# Designing a minibinder against PilX

A lone phenylalanine juts from a long helix otherwise rich in alanine, threonine and leucine. That helix and a nearby strand form the binding site on the target, a type 4 fimbrial biogenesis protein PilX N-terminal domain-containing protein from a Deltaproteobacteria bacterium. Every structure and outcome here is a model's prediction, not an experimental result.

Target: MTAIGLLSIVLLGTAVGADRATRFTEYSKTAATALTLVQDESEQLMAAAAGSAALAAGAHGDASNPITSTGAAGGTYTRTWTVTSNSPTAGLLSINVQVAWNLYGSDYNVNQVVIRCTSAC

Starting binder, 91 residues: NNNPYRVVGLNADFSDDELEAAEEGLEEFRDTVTRIYRAVARLAEESDDEEVRAAARAALAILRDTLRKIRDALRVLRKLMRLLRRFRQQQ

A model of the two together, with the target as the first chain:
């Protein structure tokens, strides 16, 4: 009986740790997904033709927000980007791409700044 | 090369120190649960009391699942840490 009682106490302690491990897995998966979504948009914007609407100065966002891990509608990530013209100098665009999400009641985001020529370099 | 203007700055709500501390904590927890698993396995094999052996066997199933969750957390966390290092090297 005492050994069964000790096993129960040990298992309760490990259950708390297992929950924490599961939460770390979710933090790590969502952060990795967010980074991938940021990189995907950054690459599209770097490759976009000069004069594309997505490169107009100002704020932008995915039409399907909130998006899934693949960029489809019906997800939990909000992807936006801000284009600043003539930054850091004339002839360049500075683009700050952000993905934001909520996990376990906390708000998270990742950002990536890329710089490209306004037109062809 | 001819397009030197790709500058990557990564800003995230979590720090490298927090991720490294989480990795260390998960590793310590994995090692602790592994020691517990070995002790409970001995109890399942060697106890003279069938109720104790049965309880130990049931506990082993739970401990195996806990170890799997810890290993998954470490694998995914390490993948994230590698991703972050790559992004920072683009700066």
């Amino acid at each position: 009986m005492t050994a069964i009682g000790l096993l129960s106490i040990v298992l309760l302690g490990t259950a708390v740790g297992a929950d924490r491990a599961t939460r770390f897995t979710e933090y790590s998966k969502t952060a990795a997904t967010a980074l991938t979504l940021v990189q995907d948009e950054s690459e599209q914007l770097m490759a976009a033709a000069a004069g594309s609407a997505a490169l107009a100065a100002g704020a932008h966002g995915d039409a399907s927000n909130p998006i899934t891990s693949t960029g489809a509608a019906g997800g939990t990530y909000t992807r936006t980007w801000t284009v600043t013209s003539n930054s850091p100098t004339a002839g360049l665009l500075s683009i700050n791409v952000q993905v934001a999400w909520n996990l376990y009641g906390s708000d998270y985001n990742v950002n990536q700044v890329v710089i490209r020529c306004t037109s062809a370099c | 090369n001819n397009n030197p203007y790709r500058v990557v700055g990564l800003n995230a709500d979590f720090s490298d120190d927090e991720l490294e501390a989480a990795e260390e904590g998960l590793e310590e927890f994995r090692d602790t649960v592994t020691r517990i698993y070995r002790a409970v396995a001995r109890l399942a094999e060697e106890s003279d009391d069938e109720e104790v052996r049965a309880a130990a066997r049931a506990a082993l199933a739970i401990l195996r699942d806990t170890l799997r969750k810890i290993r998954d957390a470490l694998r995914v966390l390490r993948k994230l840490m590698r991703l972050l290092r790559r992004f920072r090297q683009q700066q």

The binder offers a short strand and two helices. Each variant is compared with the working design, the best so far, and is carried forward only where stated. Residues belong to the binder unless marked as the target's.

## V52A, A59H, T66K, A73R

Q: Is this variant predicted to bind better, worse or the same?

A: Far worse, with no reliable pose. The original residues line the second helix, meeting target A3, L11, A18 and A21 respectively. Three become bulky and polar, which probably crowds this close-fitting face.

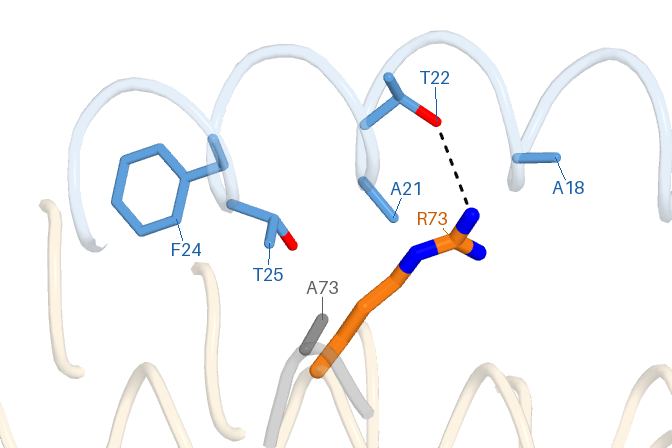
A73R near target A21 and T25, with the old side chain gray, the new one orange and target residues blue. The close-ups each come from a single predicted structure, whose polar contacts are dashed; the description keeps to bonds found in a majority of the models.

## L10G, A12V, E51Q, Q90W

Q: Are these substitutions tolerated without loss of predicted affinity?

A: Yes, it is about unchanged. G10 gives up the leucine's contact with target L35, while W90 settles against target Q39, possibly compensating. V12 and Q51 remain peripheral.

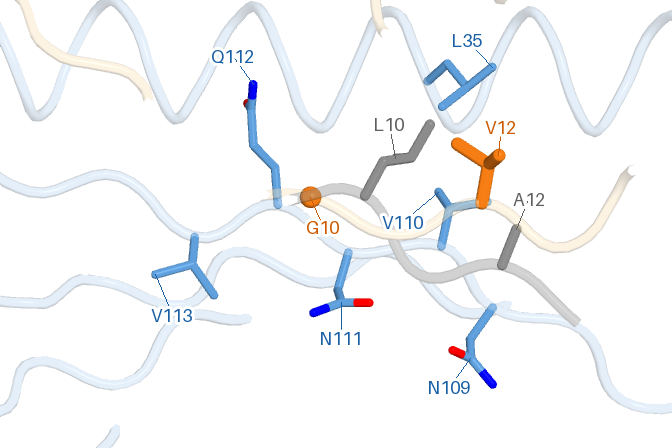
L10G and A12V beside target L35, V110 and N111.

## Y5F, L43A

Q: Does predicted binding go down?

A: No, it stays level. F5 keeps target I115 but leaves target L92. Positions 43 and 40 both lose target L7, suggesting that this packing is dispensable.

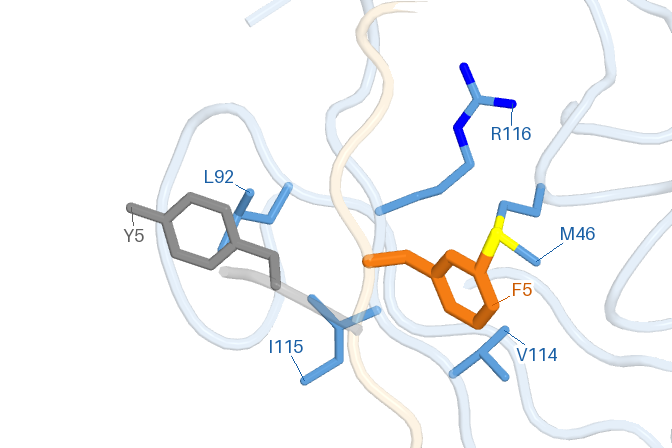
Y5F near target L92 and I115.

## K69E, L83F

Q: Does the prediction come out better, worse or the same?

A: Far worse, and no dependable complex emerges. K69 only grazes the target helix, whereas L83 rests on target A32 and L35. Either the reversed charge or the larger ring could be responsible.

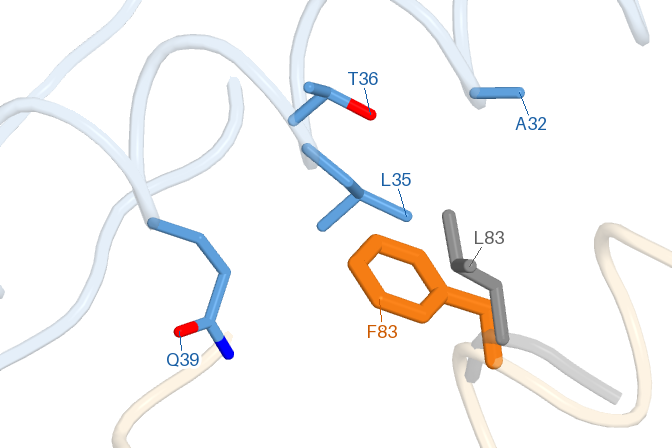
L83F near target A32 and L35.

## Y5V, G9A, L10T, N11Q

Q: Does modelled affinity survive these substitutions?

A: Yes, essentially unchanged. V5 still meets target I115, though T10 only brushes target L35. A9 and Q11 retain main-chain hydrogen bonds to target V113 and N111. Strands pair through their backbones, which may explain the tolerance.

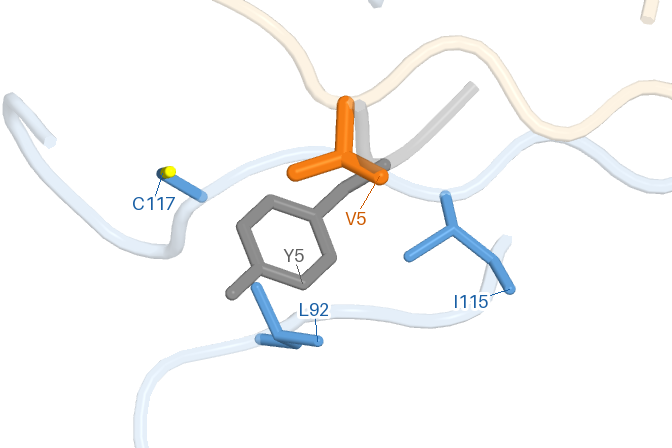
Y5V near target L92 and I115.

## D13N, V76A

Q: Does computed binding weaken?

A: No, it strengthens. N13 keeps the hydrogen bond to the backbone of target N109 and adds packing on target Y108. The smaller A76 shifts from target S28 and K29 to target T25, perhaps letting the helices sit closer, although L26 loses target F24. Both substitutions join the working design.

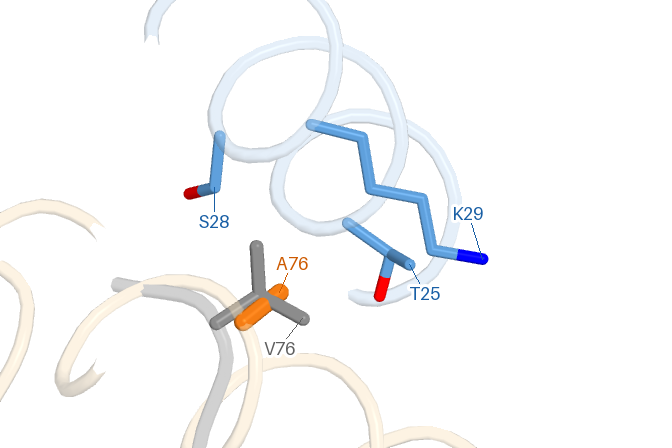
V76A beside target T25, S28 and K29.

## A56Y, L83V

Q: Is predicted binding better, worse or the same?

A: About the same. Y56 and A59 take over target L7 from V40 and L43, and V52 loses target A3. V83 keeps target L35 but releases target A32, so a smaller hydrophobic residue seems acceptable here.

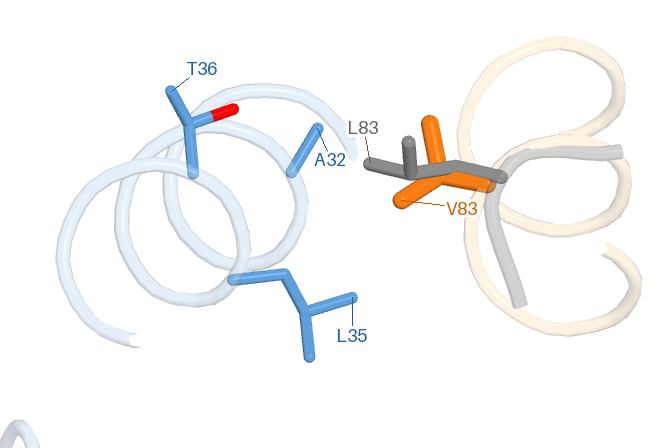
L83V near target A32 and L35.

## L43Q, L80A

Q: Is this pair tolerated without loss of expected affinity?

A: No, it falls sharply, and the pose becomes uncertain. L43 covers target L7, and L80 fills the shallow surface of target S28, A31 and A32. Since L43A is tolerated, the shortened residue 80 is the likelier cause, though a polar Q43 may contribute.

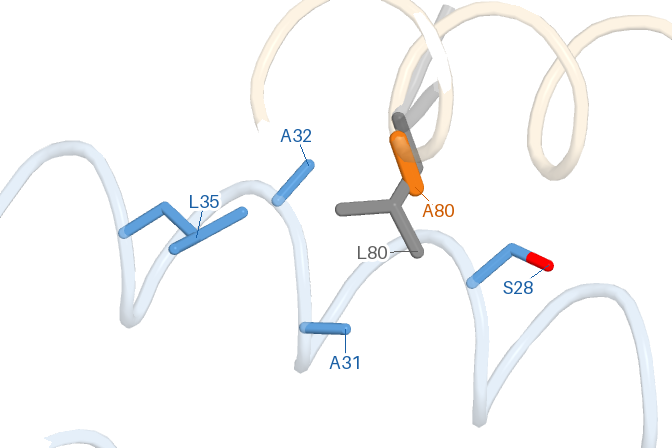
L80A facing target S28, A31 and A32.

## L77G, K79E

Q: Does predicted binding drop?

A: No, it rises. G77, like the leucine, scarcely reaches the target, and position 79 has no stable contact before or after. Elsewhere, L19 and L26 gain target F24, and L26 packs on target A21. Removing bulk may let the first helix settle, but the substitutions are not tested separately. Both enter the working design.

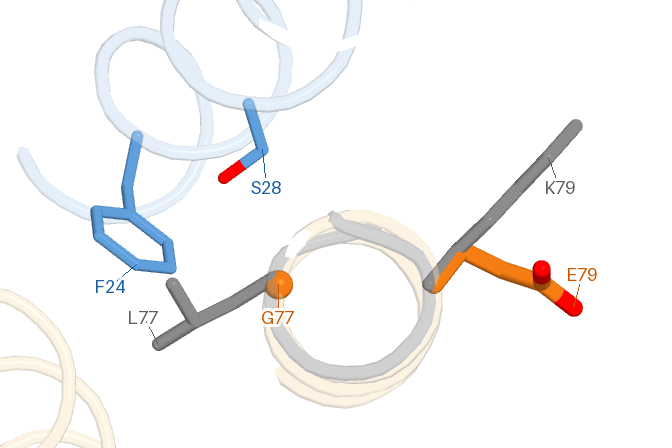
L77G and K79E with target F24 and S28.

## R6K, V7Y, I36H, L83F

Q: Is this variant modelled as better, worse or the same?

A: Worse. K6 gains target V114, Y7 skims the target strand, and H36 stays on target V10. F83 adds target L35, while F14 loses target A31. Polar histidine against valine may be costly, and phenylalanine at 83 again accompanies a decline, but neither is isolated.

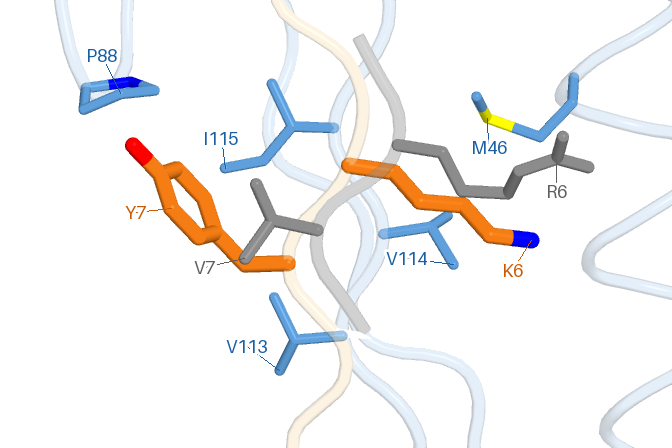
R6K and V7Y beside target V113, V114 and I115.

## N13K, L80T, L83E, Q90M

Q: Is computed affinity preserved?

A: No, it drops steeply, leaving no trustworthy pose. N13 hydrogen-bonds to the backbone of target D107 and N109, and Q90 to target Q39. Both are replaced, while the leucines covering target A32 become polar or charged, probably a poor match for that nonpolar patch.

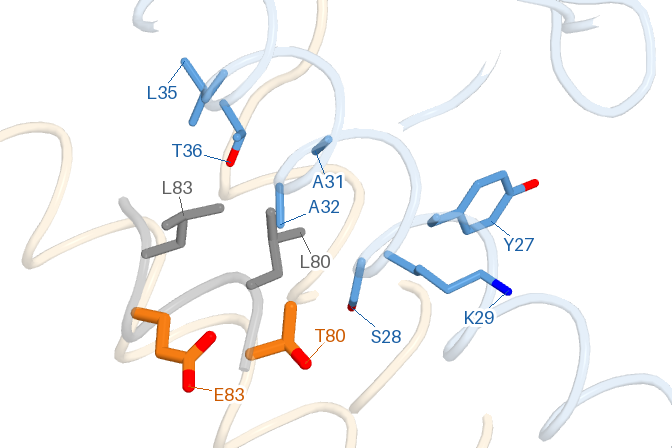
L80T and L83E near target S28, A31, A32 and L35.

## N2H, N13P, I62Q, F87M

Q: Does expected binding go down?

A: No, it goes up. P13 sheds the asparagine's hydrogen bonds but stays on target Y108, and N11 gains a hydrogen bond to target N111. Proline may steady the loop beside the strand. Q62 keeps target L11, M87 keeps target L35 and Q39, and H2 makes no lasting contact. All four pass into the working design, with the credit unresolved.

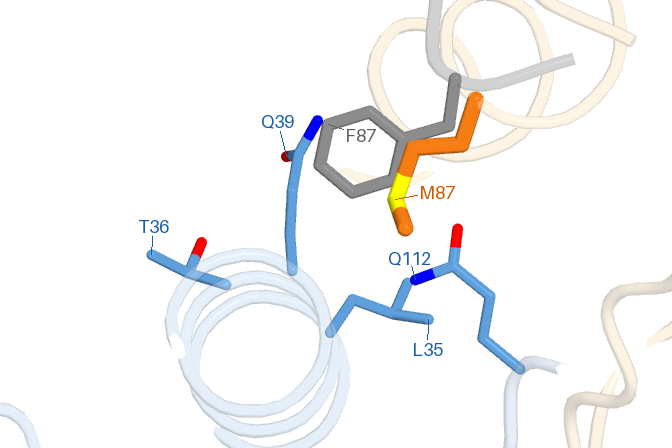
F87M near target L35 and Q39.

## H2V, L26I, K69Y, I70F

Q: Is the predicted affinity better, worse or the same?

A: Worse. Y69 gains target A18, and F70 gains target G17 and A21, while V2 stays out of contact. However, I26 loses target A21, and F29, L43 and V52 lose target T14, L7 and I4 respectively. The new rings may wedge the helices apart.

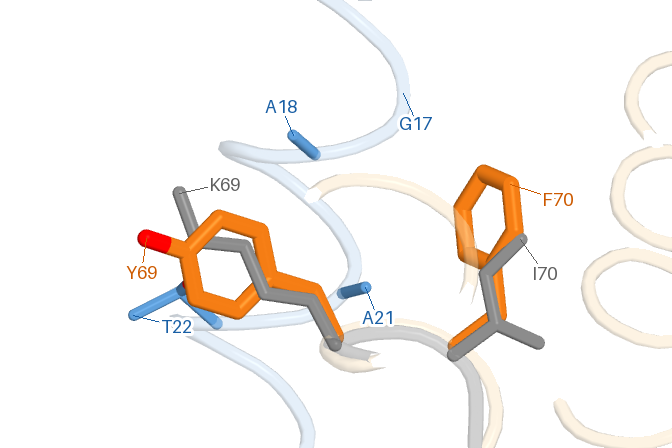
K69Y and I70F near target G17, A18 and A21.

## N3T, R6Q

Q: Are these tolerated without loss of modelled affinity?

A: Yes, with little change. T3 packs on target R116 and C117 without the asparagine's hydrogen bond, and Q6 loses the main-chain bond to target I115. Neither bond appears essential.

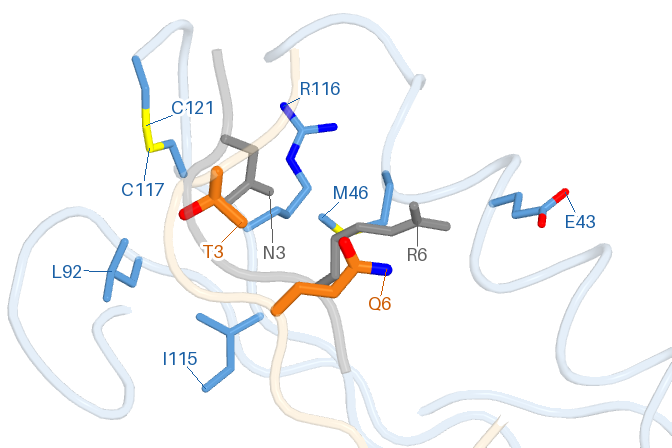
N3T and R6Q near target I115, R116 and C117.

## I70M, L84F

Q: Does predicted binding decline?

A: No, it holds steady. Flexible M70 only grazes target G17 and A21, and F84 covers target L35 as leucine does. L10 gains target Q112 while F29 loses target T14. Position 84 apparently has room for a ring.

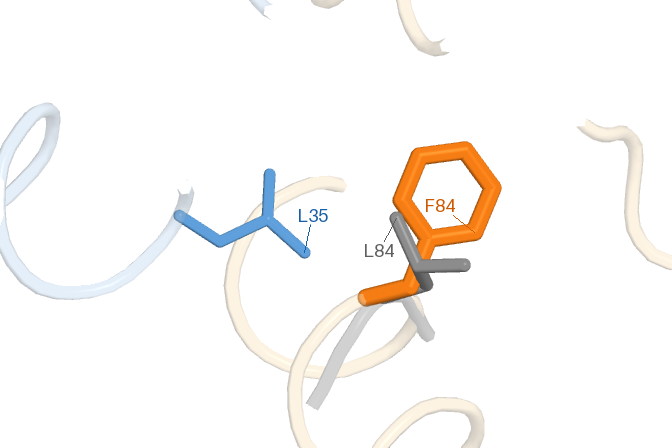
L84F beside target L35.

## V52I, A73P

Q: Is computed binding better, worse or the same?

A: Far worse. I52 keeps target A3 but loses target I4. P73 stays on target A21 but loses the backbone hydrogen bond to target T25. Farther away, R6, V7 and V8 lose contacts with the target strand. Proline probably distorts the helix, though both variants that change position 73 also change 52.

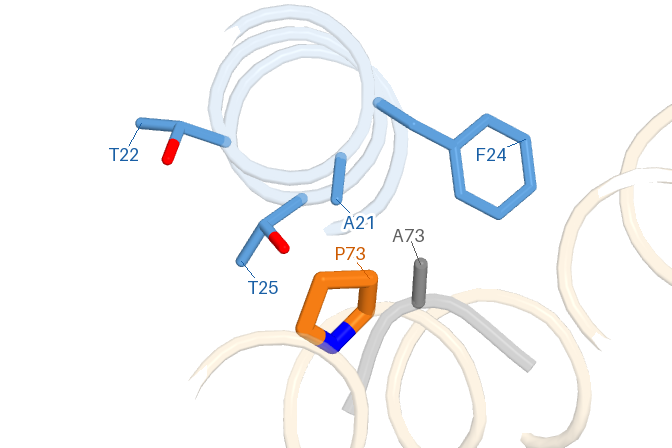
A73P near target A21 and T25.

## Y5F, V7I

Q: Is predicted affinity retained?

A: Yes, at about the same level. F5 packs on target L92 and I115 more closely than tyrosine, and I7 keeps target Q112. The added nonpolar contact brings no evident benefit.

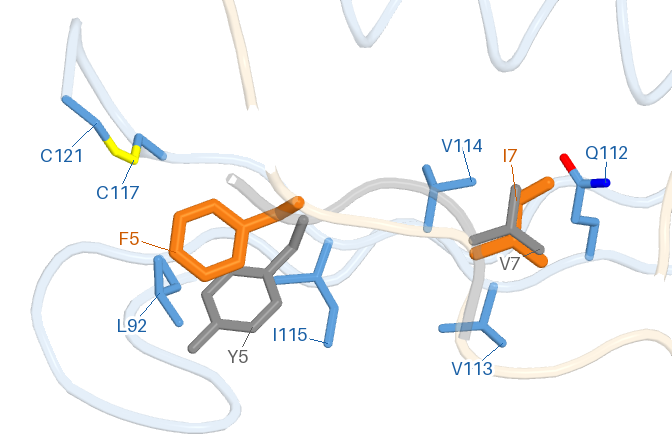
Y5F and V7I near target L92, Q112 and I115.

## V7A, V8T

Q: Does modelled binding fall?

A: No, it stays level. A7 leaves target Q112, and T8 loses both the main-chain bond to target V113 and packing on target V113 and I115. The contacts do not explain why this costs so little.

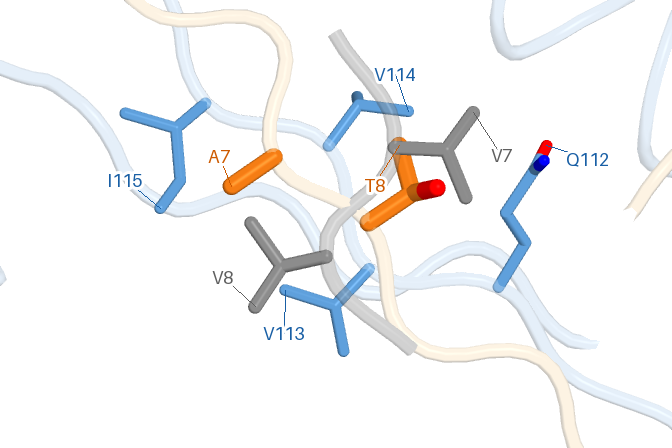
V7A and V8T beside target Q112, V113 and I115.

## N1L, F29Y, I70F, A76H

Q: Is binding predicted to be better, worse or the same?

A: Worse. L1 loosens from target S119, and Y29 keeps target G17 but loses target T14. F70 again presses on target G17 and A21, while H76 adds target K29 to its contact with target T25. Extra bulk between the helices is a plausible cause.

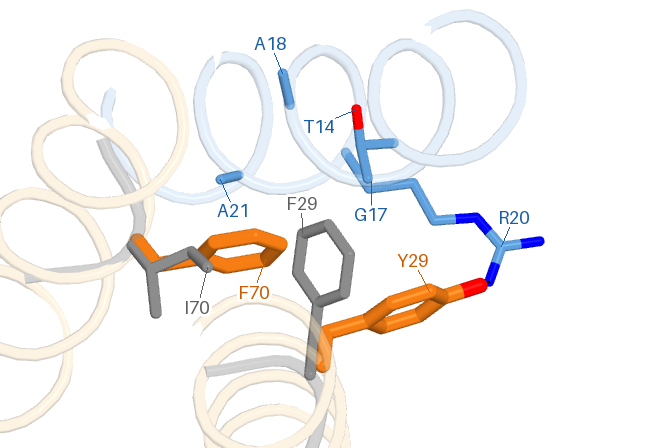
F29Y and I70F near target T14, G17 and A21.

## What this target wants

The best design carries N2H, D13P (by way of asparagine), I62Q, V76A, L77G, K79E and F87M. It is predicted to bind far better than the start, with a confidently modelled interface.

Final binder: NHNPYRVVGLNAPFSDDELEAAEEGLEEFRDTVTRIYRAVARLAEESDDEEVRAAARAALAQLRDTLRKIRDALRAGRELMRLLRRMRQQQ

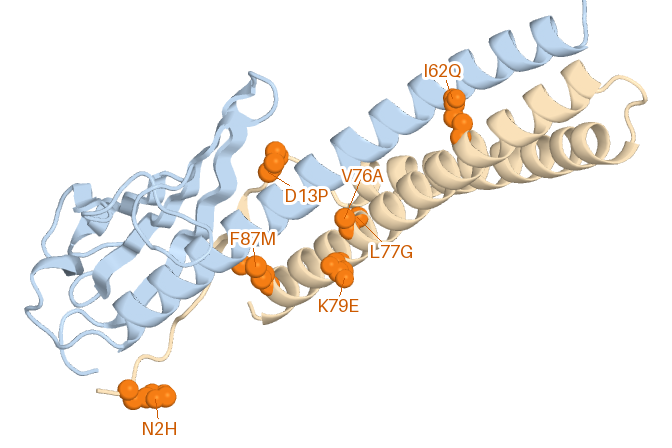
The final complex, with the target pale blue, the binder pale orange and side chains that differ from the start as orange spheres.

The predictions favor a close, largely nonpolar fit along the target helix. Small A59, T66, A73 and A76 face target L11, A18, A21 and T25 respectively, while L19, A22 and L26 gather around target F24. Leucine at 80 covers target S28, A31 and A32, and hydrophobic residues at 83, 84 and 87 meet target L35.

Along the target strand, the predictions favor backbone pairing from positions 9 and 11 to target V113 and N111, with considerable freedom in side chains, followed by P13 against target Y108.

They disfavor variants that shorten L80, put charge or phenylalanine at 83, place arginine or proline at 73, or add rings at 70 or 76. Because these substitutions always come with others, each warning remains an inference.